Changes to a minibinder against an HTH marR-type domain-containing protein

The surface that the binder covered on its target, an HTH marR-type domain-containing protein, took in a helix end and the turn after it, a strand-and-loop region, and one face of a later helix. It offered small and branched nonpolar side chains among arginines, a lysine and several acidic residues.

Target sequence: MRFYGGRMNGKATDPAEGVSDSAARAARDLRVVLSRLRRRIREVAQGDELTPPQVSALTLVAKHGAATASALAVAEGVRPQSMATTLAALDRHGLIRRSPDPDDGRRQLVTLTDAGVSRVEGDRQAREEWLARALQDRFTEDERQTVLQGLALLERLTQQ

Starting binder, 92 residues: MSSRSLDLDEFKELARPLIRQLRRIERAADSGGISPDDARRRARRLARLMRKYYRKFARNHDDDDDSFDDDDLFEGLLYFQFFERLYLKFLR

The predicted pose of the binder on its target:
């Protein structure tokens, strides 16, 4: 057998110094699985009254609290006219309103209505219910317990 | 460095006094103790602060995350929307 560059068993997949193979694999798999799961959960919606861009804009309004249409367009990375169309649709659904900007009374701020808040809550509930149902239907009790143990371990990564 | 974000408890500690102050302004205006214009001016100052604090709080959630599933984030939204509902009364 040939030696690789002066190392007896040098491999291109050798982990970083001090990192085991299992830790490296777990780190990669965790990132991939979380990304895919987050995407799937995000696709869960309460009904189909709103398009994906409309749902995204509603969430953005909720996160800003109060924002101009131009600020929302910048944050979403879309043209002002595209955001204006999306916000007009949310307004027609009764999910947002406009009010004068406290800093400049000639500008309008977009905020959620009570119906908009209820829609955000309903979407949250639908995603949680879907996830619980999926765990019930696709896993045995033993498998759910294994998931819970894994989650408890992963909680350590969220600690400061 | 970018502005420091707030956790839920920090946000609530800042938000509650603003809500109390807005209610005091509302009562003073209702009783004729201050003019409607003066009430709006004071309410605008509080709205500016509340918006600032909510934005700092909401930034505690990753900017790349476009979900609104976090329970703390939603509770903060309810505080903000309660204030906004009161504030809108002053804009008539």
């Amino acid at each position: 057998m040939r030696f690789y560059g002066g190392r007896m068993n040098g491999k291109a997949t050798d982990p970083a110094e001090g990192v085991s193979d299992s830790a490296a694999r777990a780190a990669r798999d965790l990132r991939v699985v979380l990304s895919r799961l987050r995407r799937r959960i995000r696709e869960v919606a309460q009904g189909d009254e709103l398009t994906p861009p409309q749902v995204s804009a509603l969430t953005l309004v909720a996160k800003h609290g109060a924002a101009t249409a131009s600020a929302l367009a910048v944050a979403e990375g879309v043209r002002p006219q595209s955001m204006a169309t999306t916000l007009a649709a949310l307004d027609r659904h009764g999910l947002i309103r406009r009010s004068p900007d406290p800093d400049d009374g000639r500008r309008q701020l977009v905020t959620l209505t009570d119906a908009g808040v209820s829609r955000v809550e309903g979407d949250r509930q639908a995603r949680e219910e879907w996830l619980a149902r999926a765990l019930q239907d696709r896993f045995t009790e033993d498998e759910r317990q294994t998931v819970l143990q894994g989650l408890a371990l992963l909680e350590r990564l969220t600690q400061q | 460095m970018s502005s420091r974000s707030l956790d839920l408890d920090e946000f609530k500690e800042l938000a509650r006094p603003l809500i109390r102050q807005l209610r005091r302004i509302e009562r003073a205006a209702d009783s004729g103790g201050i003019s409607p214009d003066d009430a709006r001016r004071r309410a605008r100052r509080l709205a500016r602060l509340m918006r600032k604090y909510y934005r700092k709080f909401a930034r505690n959630h990753d900017d790349d995350d476009d979900s609104f599933d976090d329970d703390d984030l939603f509770e903060g939204l309810l505080y903000f929307q309660f204030f906004e509902r009161l504030y809108l009364k002053f804009l008539r």

All structures and binding effects here were computed, not measured. The binder met the target through helix 2, helix 3 and the acidic loop between them. Each mutant was made from the best design so far, called the incumbent.

1. Versus the incumbent, the R48Y, R55T, R85Y mutant was predicted to bind far worse. Binder R48 and R85 had formed salt bridges with target D103 and D114, respectively, while R55 had only grazed target K63 and H64. The mutant could not be placed reliably, so the loss of partners for those aspartates was only a possible cause.

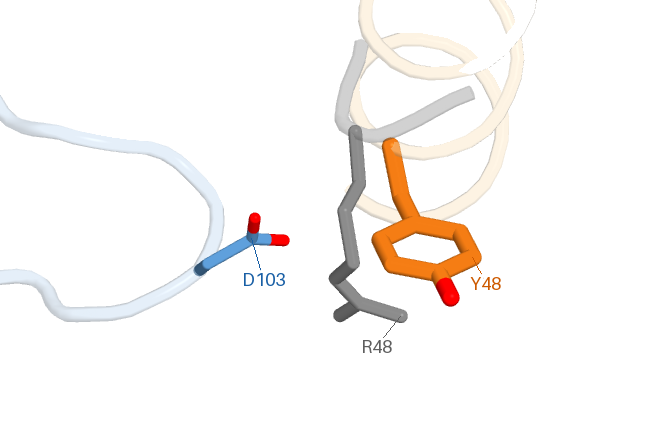
Binder change R48Y beside target D103, with the old side chain gray, the new one orange and the target blue. Throughout, dashed lines are the polar contacts of just the one model drawn; only those that persist from model to model count as bonds in the text.

2. R55W with F74R and Q81W was a large predicted loss for binding. Binder F74, in helix 3, had rested on target V117, V120, E121 and R124. Arginine paired with target E121, but left both valines and brought positive charge close to target R124. This may have outweighed the contacts of binder W55 with target H64 and of W81 with target L112, T113, D114 and V117.

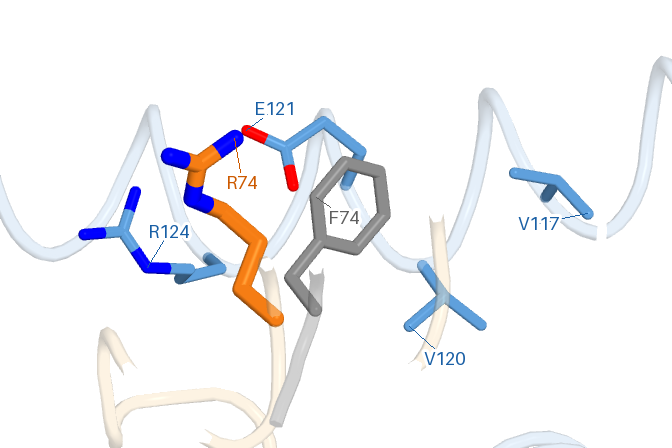
F74R among target V117, V120, E121 and R124.

3. The affinity of the D65W, F74Q, L91W mutant was estimated to be far lower than the incumbent's. Binder D65 had made a backbone hydrogen bond to target K63, and L91 had leaned on target P100. No dependable complex emerged, though polar glutamine plausibly suited the target valines less well than phenylalanine had.

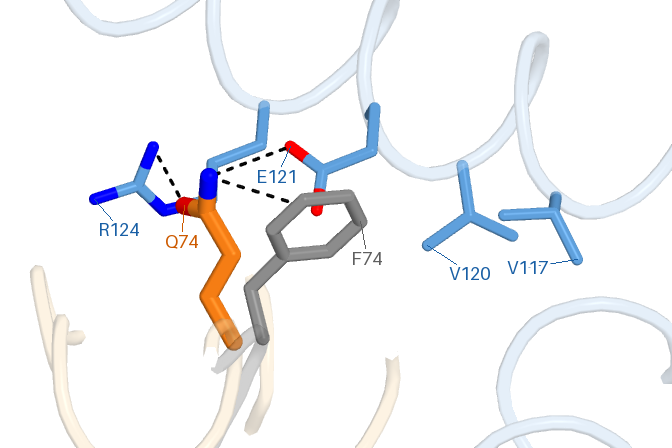
F74Q with target V117, V120, E121 and R124.

4. With L77I, Q81M and R85Y, predicted binding went down sharply. Along binder helix 3, L77 had packed against target A62 and L112, Q81 had met target V117, and R85 had paired with target D114. The mutant's position on the target was uncertain, leaving no new contacts to explain the result.

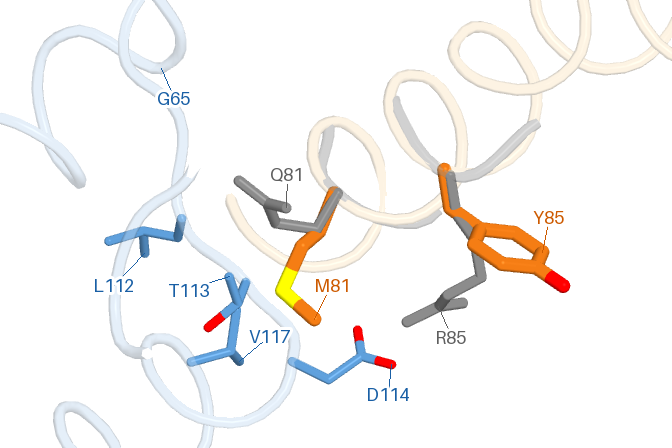
Q81M and R85Y, overlaid on the incumbent's pose, near target L112, D114 and V117.

5. The binder received F74W, R85L and Y87H, and the computed outcome was a steep decline. Binder Y87 had only brushed target P102. Tryptophan may have been too bulky for the site by target V120, and a leucine side chain could not hydrogen-bond to target D114, but there was no trustworthy pose in which to check either idea.

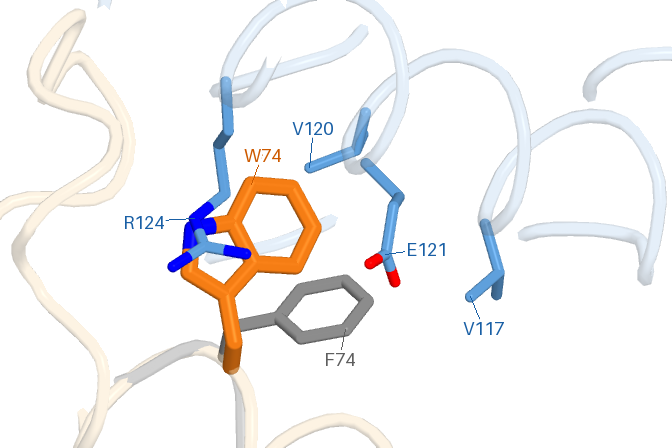
F74W, overlaid on the incumbent's pose, with target V117, V120, E121 and R124.

6. Versus the incumbent, the R44V, S67E, L77I mutant was predicted to bind worse. Binder V44 still touched target P102, and E67 in the loop gained a salt bridge to target R42. However, binder I77 kept target A62 without reaching L112, and binder F68 lost target A62 and K63. The added charge pair apparently did not make up for the lost packing.

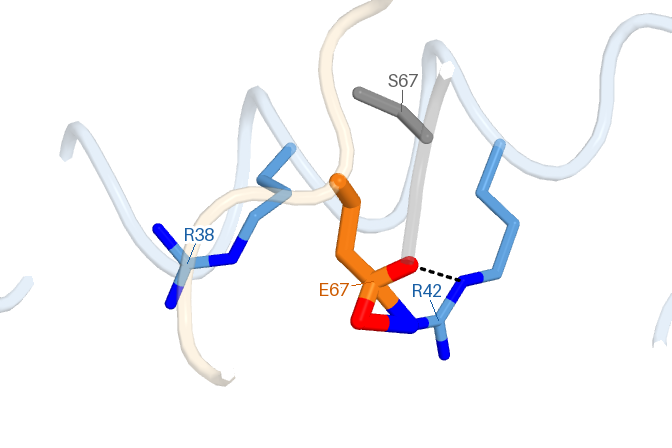
S67E near target R38 and R42.

7. R48L with F68Q was a large loss for modelled binding. From the loop, binder F68 had covered target T59, A62, K63 and V120 and made a backbone hydrogen bond to target R124; glutamine kept only the threonine contact. This patch probably needed a nonpolar cover, although binder L48 also gave up the salt bridge to target D103.

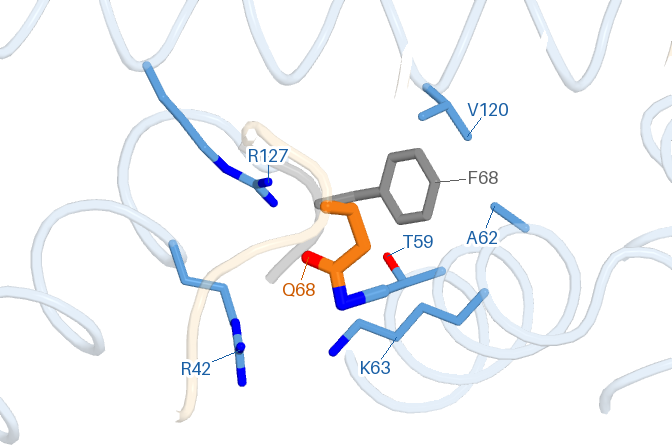
F68Q facing target T59, A62, K63 and V120.

8. The affinity of the R44E, L77E, Q81R mutant was estimated to be far below the incumbent's. The old side chains had lain against nonpolar target residues: P102, A62, L112 and V117. Burying a carboxylate between target A62 and L112 would likely be costly, but the mutant's binding mode was unresolved.

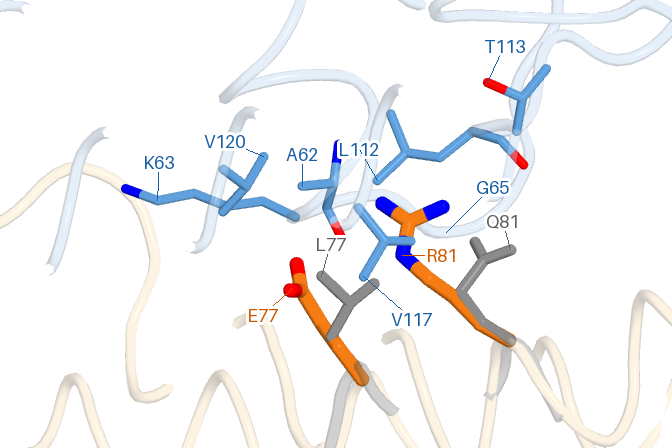
Q81R and L77E, overlaid on the incumbent's pose, near target A62, L112 and V117.

9. With D66E and L77V, predicted binding went down. Binder E66 kept the salt bridge to target R42 but no longer packed against it. Binder V77, like isoleucine earlier, lost target L112, suggesting that side chains branched near the backbone lacked leucine's reach. Binder Y54 also came away from target H64 and G65.

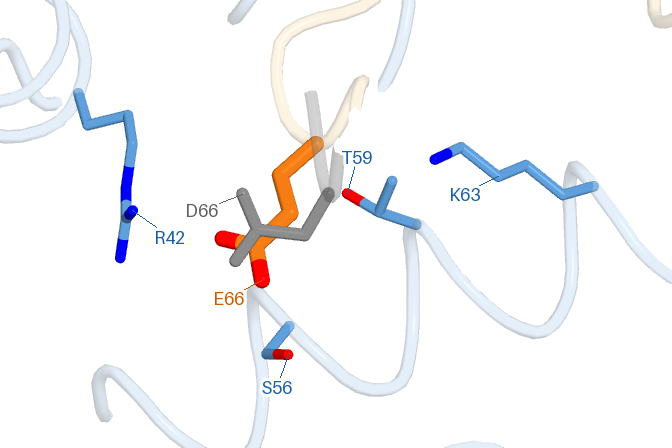
D66E with target R42, S56, T59 and K63.

10. The changes D69T, D71R and L91Q were made, and the computed outcome was a large decline. Binder D69 and D71 lost their salt bridges to target R127 and R124, respectively. Binder R71 found target E128 but sat near the like charge of target R124. Since binder Q91 still touched target P100, the lost acids seemed the likelier cause.

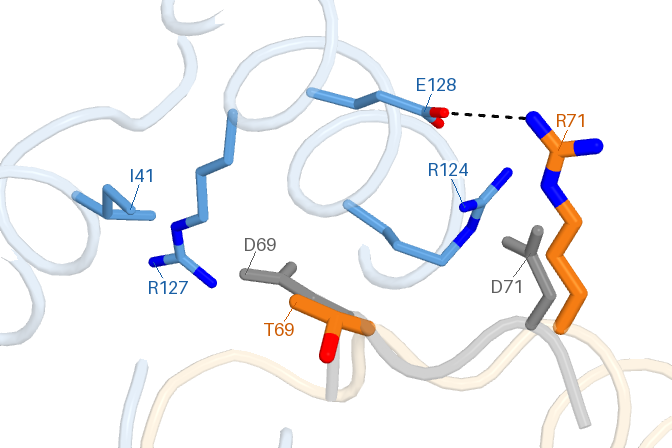
D71R and D69T near target R124, R127 and E128.

11. Versus the incumbent, the R51L, F74Y, Y87F mutant was expected to bind far worse. Binder Y74 hydrogen-bonded to the backbone of target V120 but left target V117. Binder L51 kept target A66 and added G65, while binder F87 made no lasting contact. These modest shifts did not explain so large a drop.

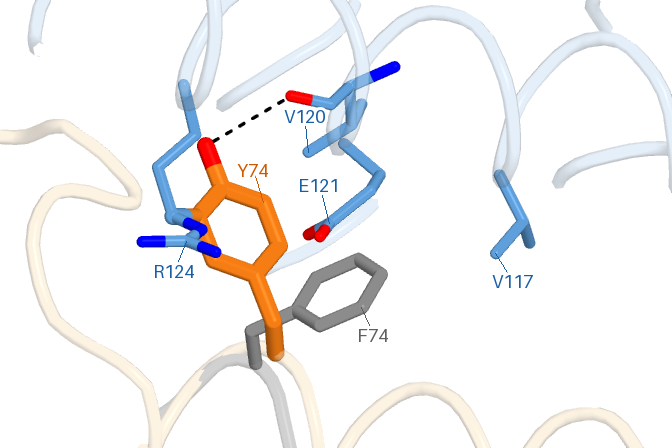
F74Y beside target V117, V120, E121 and R124.

12. A28Q with F68L and L88T was predicted to be about binding-neutral, and the starting design remained the incumbent. Binder L68 retained target A62, K63 and V120 and the backbone hydrogen bond to target R124, which suggested that leucine could fill much of phenylalanine's role where glutamine had not. Binder T88 still met target R97, and position 28 stayed out of the interface.

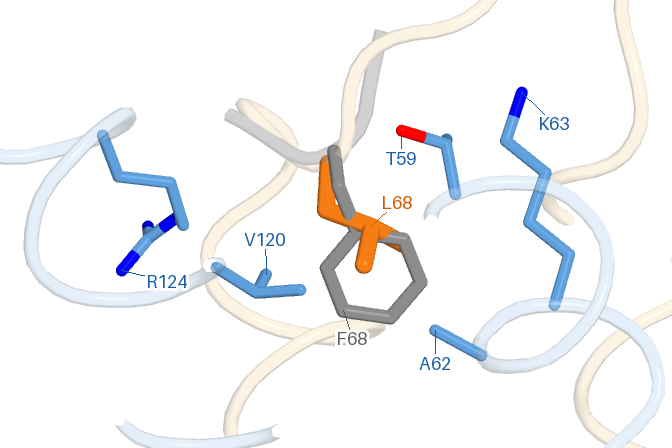
F68L among target T59, A62, K63, V120 and R124.

13. The affinity of the A47Y, Y54W mutant was estimated to be much lower than the incumbent's. Binder Y54 had hydrogen-bonded to the backbone of target A62 and lain across target H64 and G65, whereas binder A47 had scarcely reached target P102. Losing the hydroxyl at 54 or adding bulk at either site may have hurt, but no reliable pose was available to tell.

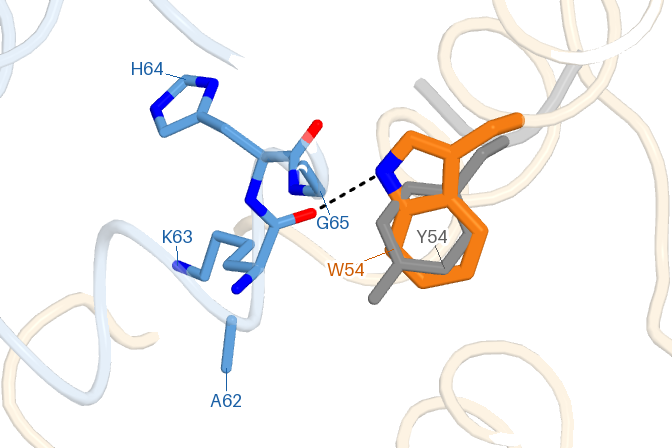
Y54W beside target A62, K63, H64 and G65.

14. With D63G and R85N, predicted binding went up, and this mutant became the incumbent. Binder N85 replaced the salt bridge to target D114 with a hydrogen bond, so a neutral polar partner appeared sufficient. Binder D63 had made no lasting contact and G63 only skimmed target K63, but neighbouring binder D64 gained a salt bridge to target R38, perhaps because glycine let the loop adjust. Binder F74 lost target V117. Neither change was tested alone.

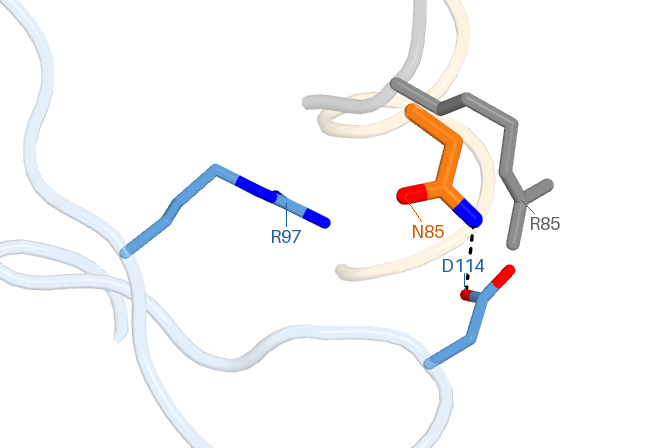
R85N with target R97 and D114.

15. H61Y, D65P and L88T were added to the incumbent carrying D63G and R85N, and the computed outcome was a large improvement, so they were kept. Binder Y61 made a backbone hydrogen bond to target K63, which histidine had only grazed. Binder R55 gained a hydrogen bond to that lysine's backbone, and binder L73 gained packing against it. Binder P65 touched target R42 and T59 only lightly, and T88 had less contact with target R97 than leucine had. Proline may have stiffened the loop in a shape suited to enclosing target K63, though no single change could be credited.

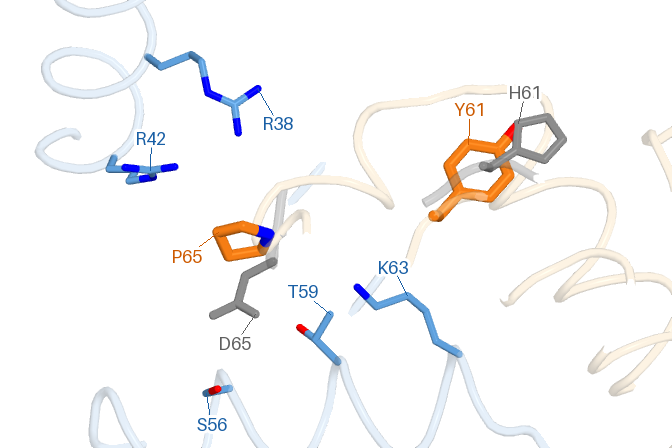
D65P and H61Y near target R38, R42, T59 and K63.

The best design overall carried H61Y, D63G, D65P, R85N and L88T. It was predicted to bind far better than the start, with a confidently modelled interface.

Final binder: MSSRSLDLDEFKELARPLIRQLRRIERAADSGGISPDDARRRARRLARLMRKYYRKFARNYDGDPDSFDDDDLFEGLLYFQFFENLYTKFLR

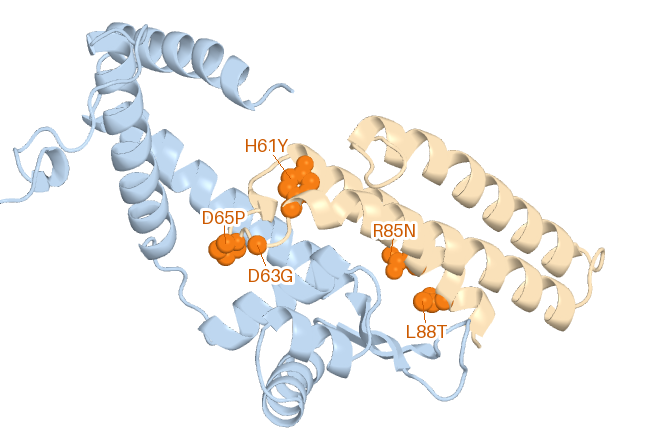
The whole final complex, with the target pale blue, the binder pale orange and side chains that differ from the start as orange spheres.

The predictions favored a nonpolar centre on the binder: phenylalanine or leucine at 68 over target A62, K63 and V120, phenylalanine at 74 against target V120, E121 and R124, and leucine at 77 reaching target L112. They also favored surrounding target K63 with hydrogen bonds and packing, with binder Y54 at that helix end and glycine and proline in the binder loop. Binder aspartates at 64, 66, 69 and 71 matched target R38, R42, R127 and R124, while binder R48 and a polar side chain at 85 served target D103 and D114.

Mutants fared worse in the predictions when they replaced binder Y54, F74 or L77, put glutamine at 68, set positive charge beside target R124, or put leucine or tyrosine at 85. Because every mutant combined changes, each of these preferences remained an inference.